# Minibinder variants against a Polynucleobacter DUF1810 protein

The target is a DUF1810 domain-containing protein from Polynucleobacter, possibly just one domain of it.

Target sequence: MNHSVNHQELELNHFLEAQDEVWSEVLLELKNGRKETHWMWFIFPQLLGLGKSPMSIKYAIKNNEHAKAYWNQPILGARLRECFDLVEQSGKKPIEIFGDIDTKKYNSCKKLFKQFTNN

Starting binder sequence: SEEEEDKKFEEELLKLAEIFDEATTLEEAEELLKAFKEAMEKFGDNEKHRKQIESFIESLKKYIEELKKKQQ

The two are predicted to dock like this:
Amino acid sequence: MNHSVNHQELELNHFLEAQDEVWSEVLLELKNGRKETHWMWFIFPQLLGLGKSPMSIKYAIKNNEHAKAYWNQPILGARLRECFDLVEQSGKKPIEIFGDIDTKKYNSCKKLFKQFTNN
Amino acid sequence: SEEEEDKKFEEELLKLAEIFDEATTLEEAEELLKAFKEAMEKFGDNEKHRKQIESFIESLKKYIEELKKKQQ
């Protein structure tokens, strides 16, 4: 990666890389209404400070500007919107899809990005 | 193959990382530390795998110290 890359782009690439490895699995699991593999940290990212593990820190959204950049990134934003739509269209409560702990991550992510809906 | 070993490692690491986020008691955190040490025995000959496990162990040891202070 060359030195002309925007810092916001660098803070987003690790999401793209992680998601590209598992995107088909994510879609299948959400369409079936049951998470079975491990991807919450980078599919439904949450604000820095809410998780304690190295994974939670690695994939944290640092602030509102970072969240806005994520939401407006053509691939990441589209994927997050699709994931929210799939959860809402499932007819299941989030806890039925994700279980107790991951529902907290889902809700934190949704709360963070709610500010950009209808924008 | 190396690709198969990396996939097995990644699956185990991600599973342990989820447990890390779920651990709230000293007992849970110490059991998790044992699990990371077992992962080191299984995967630690690979330098890349070893460094990732060491990062988790270091973070978990800090968390364990925080939990111990709360008991005092």

All structures and effects described here are model predictions, and none has been checked by experiment.

## L14F

Binder L14, in helix 1, packs against target H38, W41 and M55. Replacing it with phenylalanine is expected to enhance affinity, and this variant becomes the working design. F14 keeps the same partners, probably covering them better with its broad ring. Elsewhere, binder K7 gains a salt bridge to target E25.

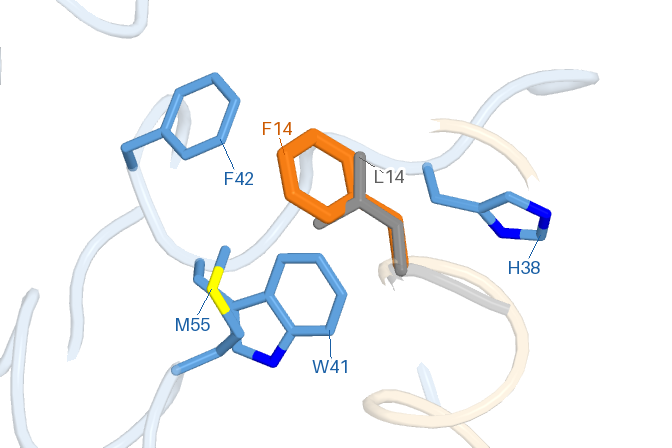
L14F beside target H38, W41, F42 and M55, with the old side chain gray, the new one orange and target residues blue. The close-ups each come from a single predicted structure, whose polar contacts are dashed; a bond that most other predictions lack is treated as absent in the text.

## E18M and F56W

Binder E18 pairs with target K35, hydrogen-bonds to H38 and packs on H38 and W41, but lies near the like-charged D102. Binder F56, in helix 3, rests on target P54 and M55. Predicted binding is essentially unchanged, so neither replacement is kept. M18 touches only W41, while W56 retains both partners. Binder K7 and S59 lose their contacts with target E25 and P54. Gains and losses may cancel.

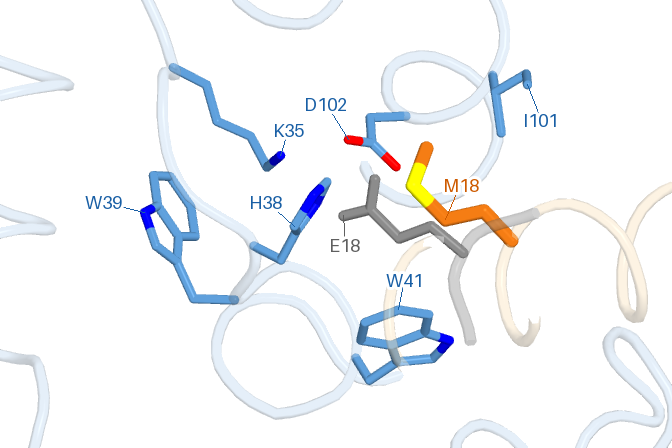
E18M with target K35, H38, W41 and D102.

## D21L

Binder D21 hydrogen-bonds to target W41, S53 and S56 and to the backbone of K52 and S53, and forms a salt bridge with K105. With leucine here, predicted affinity is much lower, and the variant is dropped. No reliable binding pose emerges, plausibly because a hydrocarbon side chain cannot accept those hydrogen bonds.

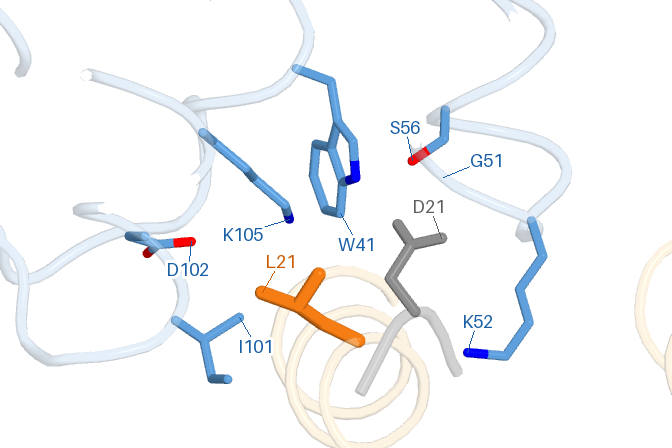
D21L, laid onto the earlier design's pose, near target W41, K52, S56 and K105.

## E2A and S55I

Neither binder E2, in helix 1, nor S55, in helix 3, touches the target steadily. The pair is predicted to be helpful and joins the working design. A2 still makes no contact, whereas I55 packs on target P54. Added nonpolar contact is a likely explanation, although the two effects are not separated.

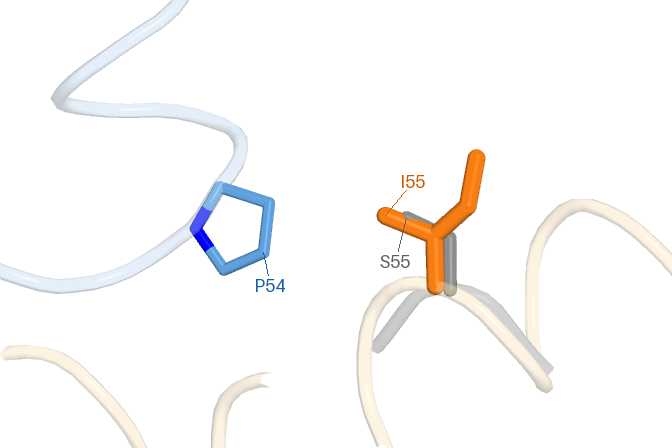
S55I next to target P54.

## F14Y, F20Y, D21Y and A23W

Binder F14 lies on target H38, W41 and M55, and F20 on K52, S53 and P54. Binder D21 holds its hydrogen-bond network, while the backbones of F20 and loop residue A23 bond to target K52. Predicted binding is sharply reduced, and all four replacements are discarded. The model cannot place the binder with confidence. Losing the aspartate may be enough, but the other enlarged side chains could also interfere.

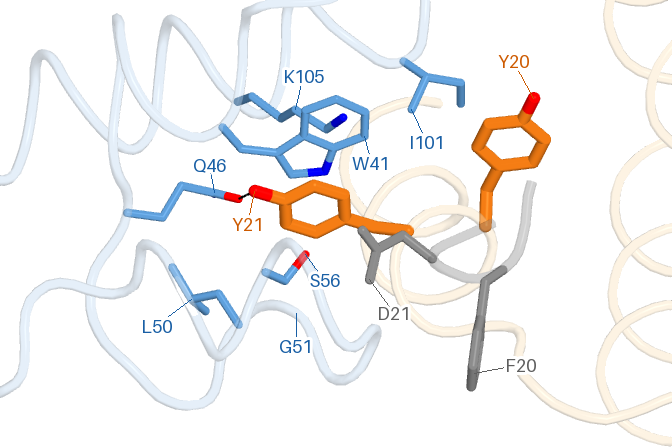
D21Y and F20Y near target W41, G51, S56 and K105.

## A17I and A23F

Binder A17 sits against target W41 and M55, and A23 makes a backbone hydrogen bond to K52. This variant is expected to reduce affinity greatly and is set aside. Its docking is uncertain. One or both larger side chains may lack room where alanine fits.

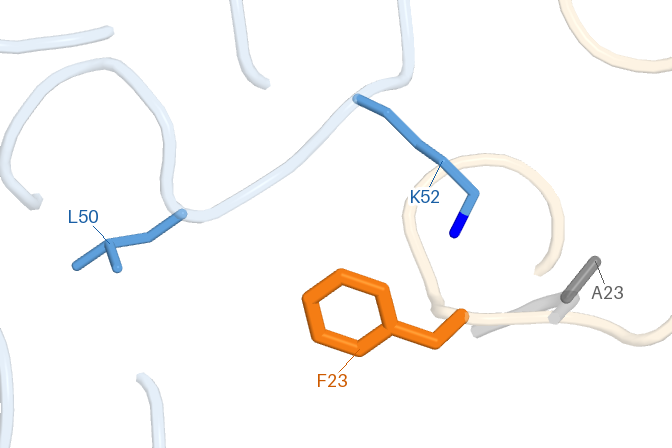
A23F, superimposed on the earlier design's pose, near target L50 and K52.

## F20V and E22K

Binder F20 covers target K52, S53 and P54, and binder E22 touches target I101. Predicted affinity is far lower, so the working design stands. No dependable complex is found. Valine removes much of the packing surface and lysine reverses a charge, but this variant cannot distinguish their effects.

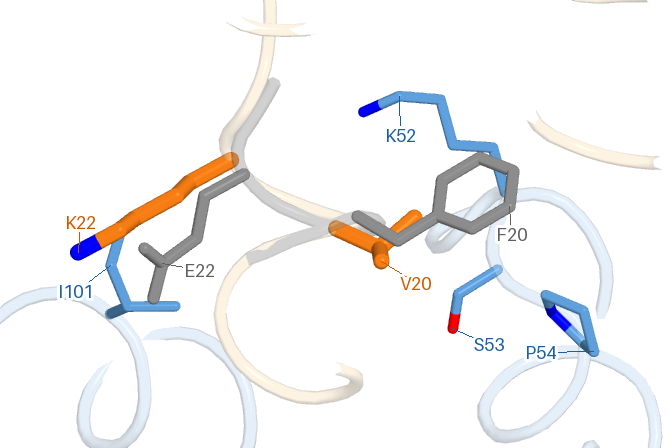
F20V and E22K with target K52, S53, P54 and I101.

## K51E

Binder K51, in helix 3, has no lasting target contact. Reversing its charge is predicted to be harmless but brings no gain, and is not retained. E51 also stays clear of the target, which probably explains the indifference.

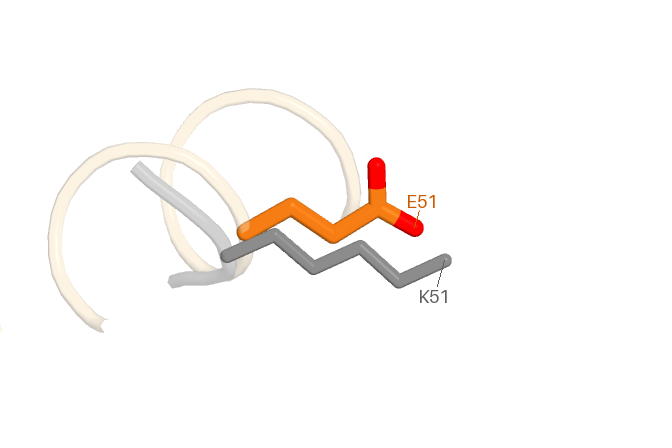
K51E, with no target residue close enough to draw.

## F14L

Binder F14 packs on target H38, W41 and M55, and this replacement restores the starting leucine. Predicted binding is reduced, so phenylalanine stays. L14 reaches the same residues, again suggesting that a ring suits this largely aromatic patch better.

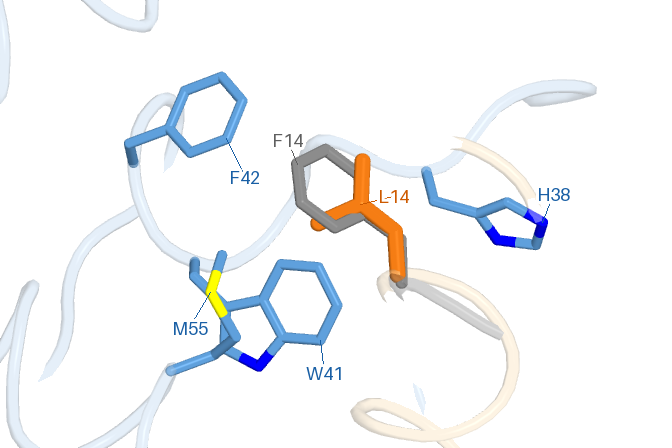
F14L beside target H38, W41, F42 and M55.

## F56Y

Binder F56 rests on target P54 and M55. With tyrosine, predicted affinity is about the same, and the working design is left alone. Y56 preserves the packing and adds a hydrogen bond to the M55 backbone, which may only repay the cost of taking its hydroxyl out of water.

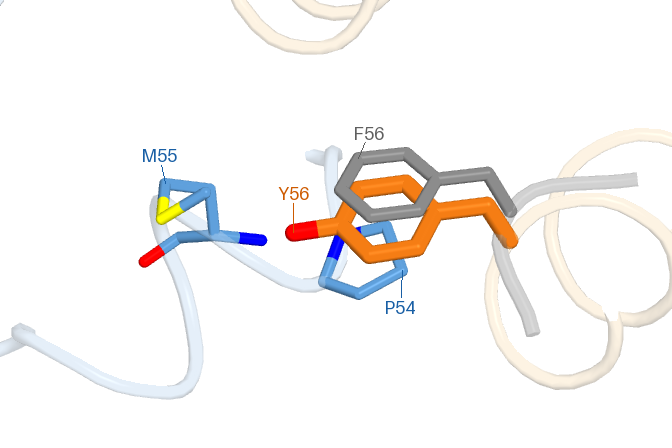
F56Y against target P54 and M55.

## F20V

Binder F20, which packs along target K52, S53 and P54, is now replaced on its own. Valine is predicted to be very harmful and is rejected. The binder again lacks a credible pose, so this replacement suffices without E22K. A short, branched side chain probably cannot span the surface that the ring covers.

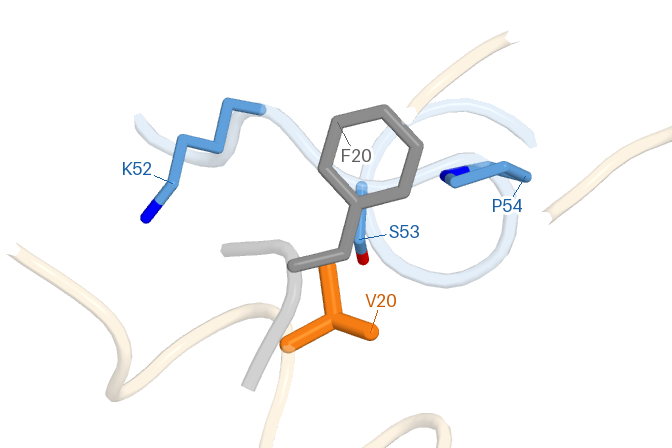
F20V with target K52, S53 and P54.

## D21S and Y63D

Binder D21 bonds to target W41, K52, S53 and S56, while Y63, in helix 3, packs against K52. Together the replacements are expected to reduce affinity severely, and neither is adopted. The binding geometry becomes uncertain. Serine probably cannot reproduce the carboxylate's network, though losing the tyrosine ring may contribute.

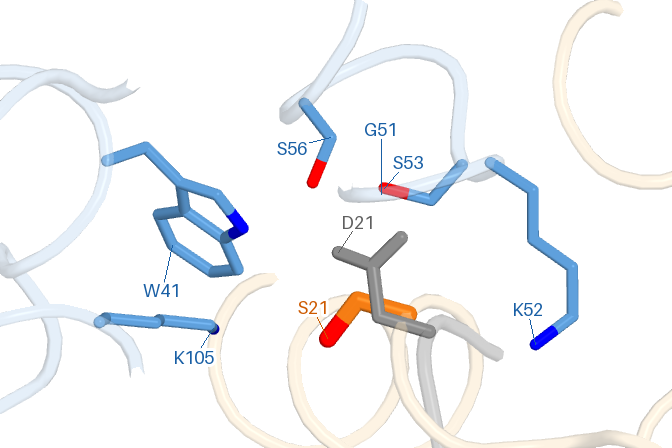
D21S, overlaid on the earlier design's pose, among target W41, K52, S53 and S56.

## K15T, A17Y, D21T and Y63W

Binder K15 grazes target H38, A17 contacts W41 and M55, D21 makes its hydrogen bonds, and Y63 leans on K52. Predicted binding is greatly reduced, and the variant is abandoned. The model finds no convincing placement. Loss of the aspartate and crowding at position 17 are both plausible causes.

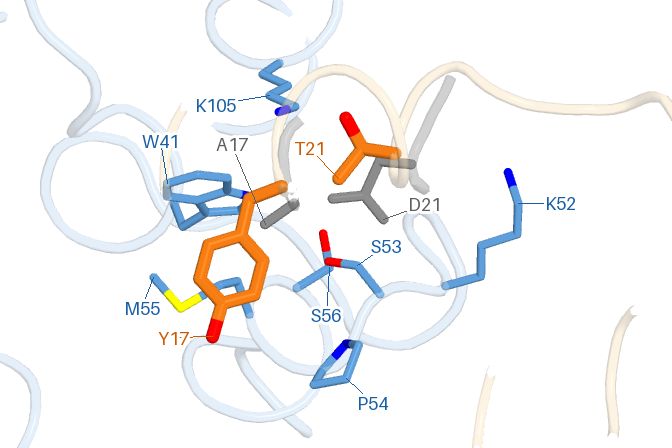
D21T and A17Y, laid onto the earlier design's pose, near target W41, S53, M55 and S56.

## K15V and F56K

Binder K15 only brushes target H38, whereas F56 packs on P54 and M55. Predicted affinity is much lower, and both original residues stay. No trustworthy pose remains. Lysine may be a poor match for the nonpolar patch that accepts aromatic rings, although valine could also weaken helix 1.

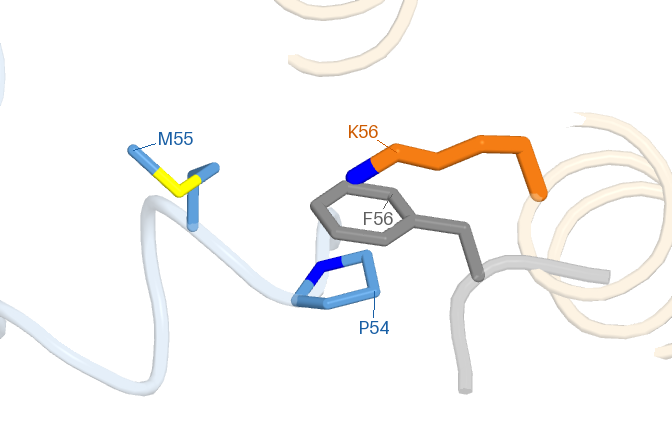
F56K beside target P54 and M55.

## E18A

Binder E18 contacts target K35, H38 and W41, close to the acidic D102. Alanine leaves predicted binding unchanged and is not taken up here. A18 touches only W41, and binder D21 recovers a salt bridge to target K105, absent in the working design. The glutamate's favorable contacts may be offset by repulsion from D102.

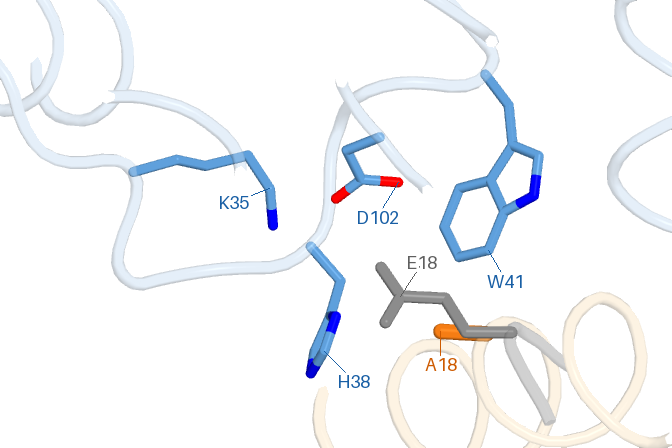
E18A with target K35, H38, W41 and D102.

## K7Q, E11M, K15I and E18Y

Binder K7 pairs with target E25, E11 and K15 skim H38, and E18 contacts K35, H38 and W41. The combination is predicted to be harmful and is not kept. Q7 and I15 have no steady partners, while M11 packs on H38. Y18 touches H38, W41, I101 and K105 and hydrogen-bonds to D102, and binder D21 now touches target G51. These additions may not compensate for the lost salt bridges, but no single cause is isolated.

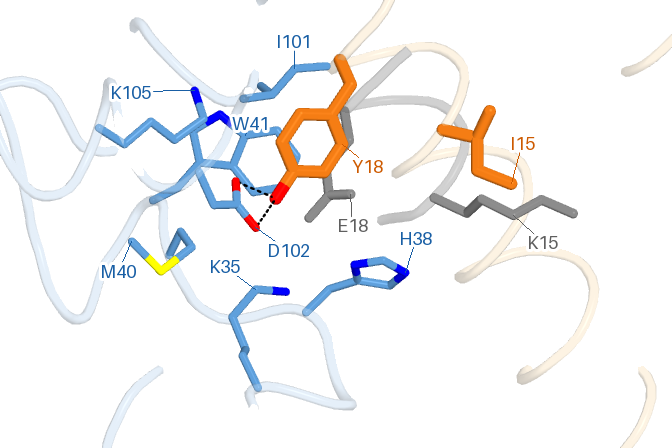
E18Y and K15I near target K35, H38, W41 and D102.

## E10K, E18A, A23V and F56Y

Binder E10 has no steady partner, and E18 contacts target K35, H38 and W41. Binder A23 bonds through its backbone to K52, and F56 packs on P54 and M55. Predicted binding is improved, and all four replacements enter the working design. K10 forms a salt bridge with target E21, A18 touches W41, V23 keeps the backbone bond, and Y56 packs on P54. Since E18A and F56Y were each neutral alone, the new charge pair is a plausible contributor, though V23 or a combined effect could matter.

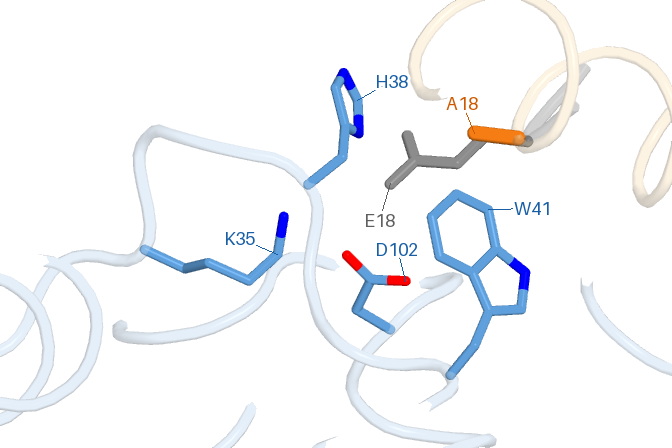
E18A near target K35, H38, W41 and D102.

## S59I

Binder S59, in helix 3, touches target P54. Isoleucine is expected to reduce affinity substantially, so serine remains. I59 still packs on P54, and the contacts do not explain the drop. Crowding by the bulkier side chain is one possibility.

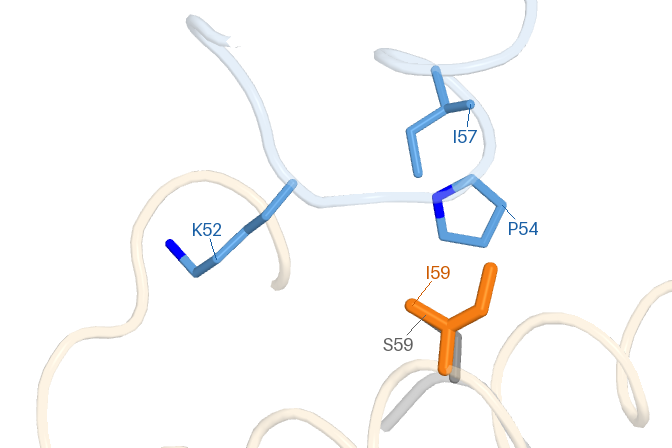
S59I near target K52, P54 and I57.

## E38A, K42R, D45K and E58K

Binder E38 and K42 in helix 2, D45 in a loop and E58 in helix 3 all lack steady target contacts. Predicted affinity is about the same, and the replacements are not carried forward. The new residues do not engage the target either, which likely explains the tolerance.

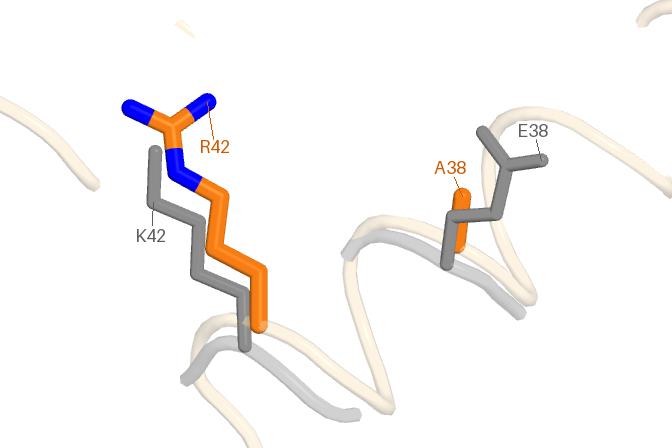
E38A and K42R, with no target residue near enough to show.

## The final design

The best design overall carries E2A, E10K, L14F, E18A, A23V, S55I and F56Y. Its predicted affinity is far higher than that of the starting binder, and its interface is modelled with confidence.

Final binder sequence: SAEEEDKKFKEELFKLAAIFDEVTTLEEAEELLKAFKEAMEKFGDNEKHRKQIEIYIESLKKYIEELKKKQQ

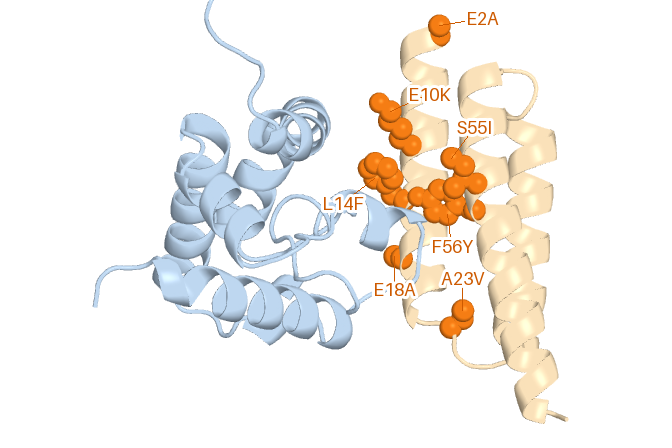
The final complex, with the target pale blue, the binder pale orange and side chains that differ from the start as orange spheres.

## What this target wants

The predictions favor an aspartate at binder position 21, hydrogen-bonded to target W41, K52, S53 and S56, with phenylalanines on either side. F14 covers target H38, W41, F42 and M55, while F20 lies along K52, S53 and P54. Every variant lacking D21 or F20 loses a reliable pose.

Around target P54, the favored arrangement is isoleucine at binder position 55, an aromatic ring at 56 and a small serine at 59. Binder Y63 and the backbones of residues 20 and 23 hold target K52. Lysine at binder position 10, facing target E21, appears useful, though it is never tried alone. Position 18 tolerates alanine, and the charge changes tried at positions clear of the interface in helices 2 and 3 make little difference.

The predictions argue against replacing binder D21, shrinking F14 or F20, or putting isoleucine at 59. Bulky residues at 17, large rings at 23 and lysine at 56 also look risky, although that evidence comes only from combined replacements.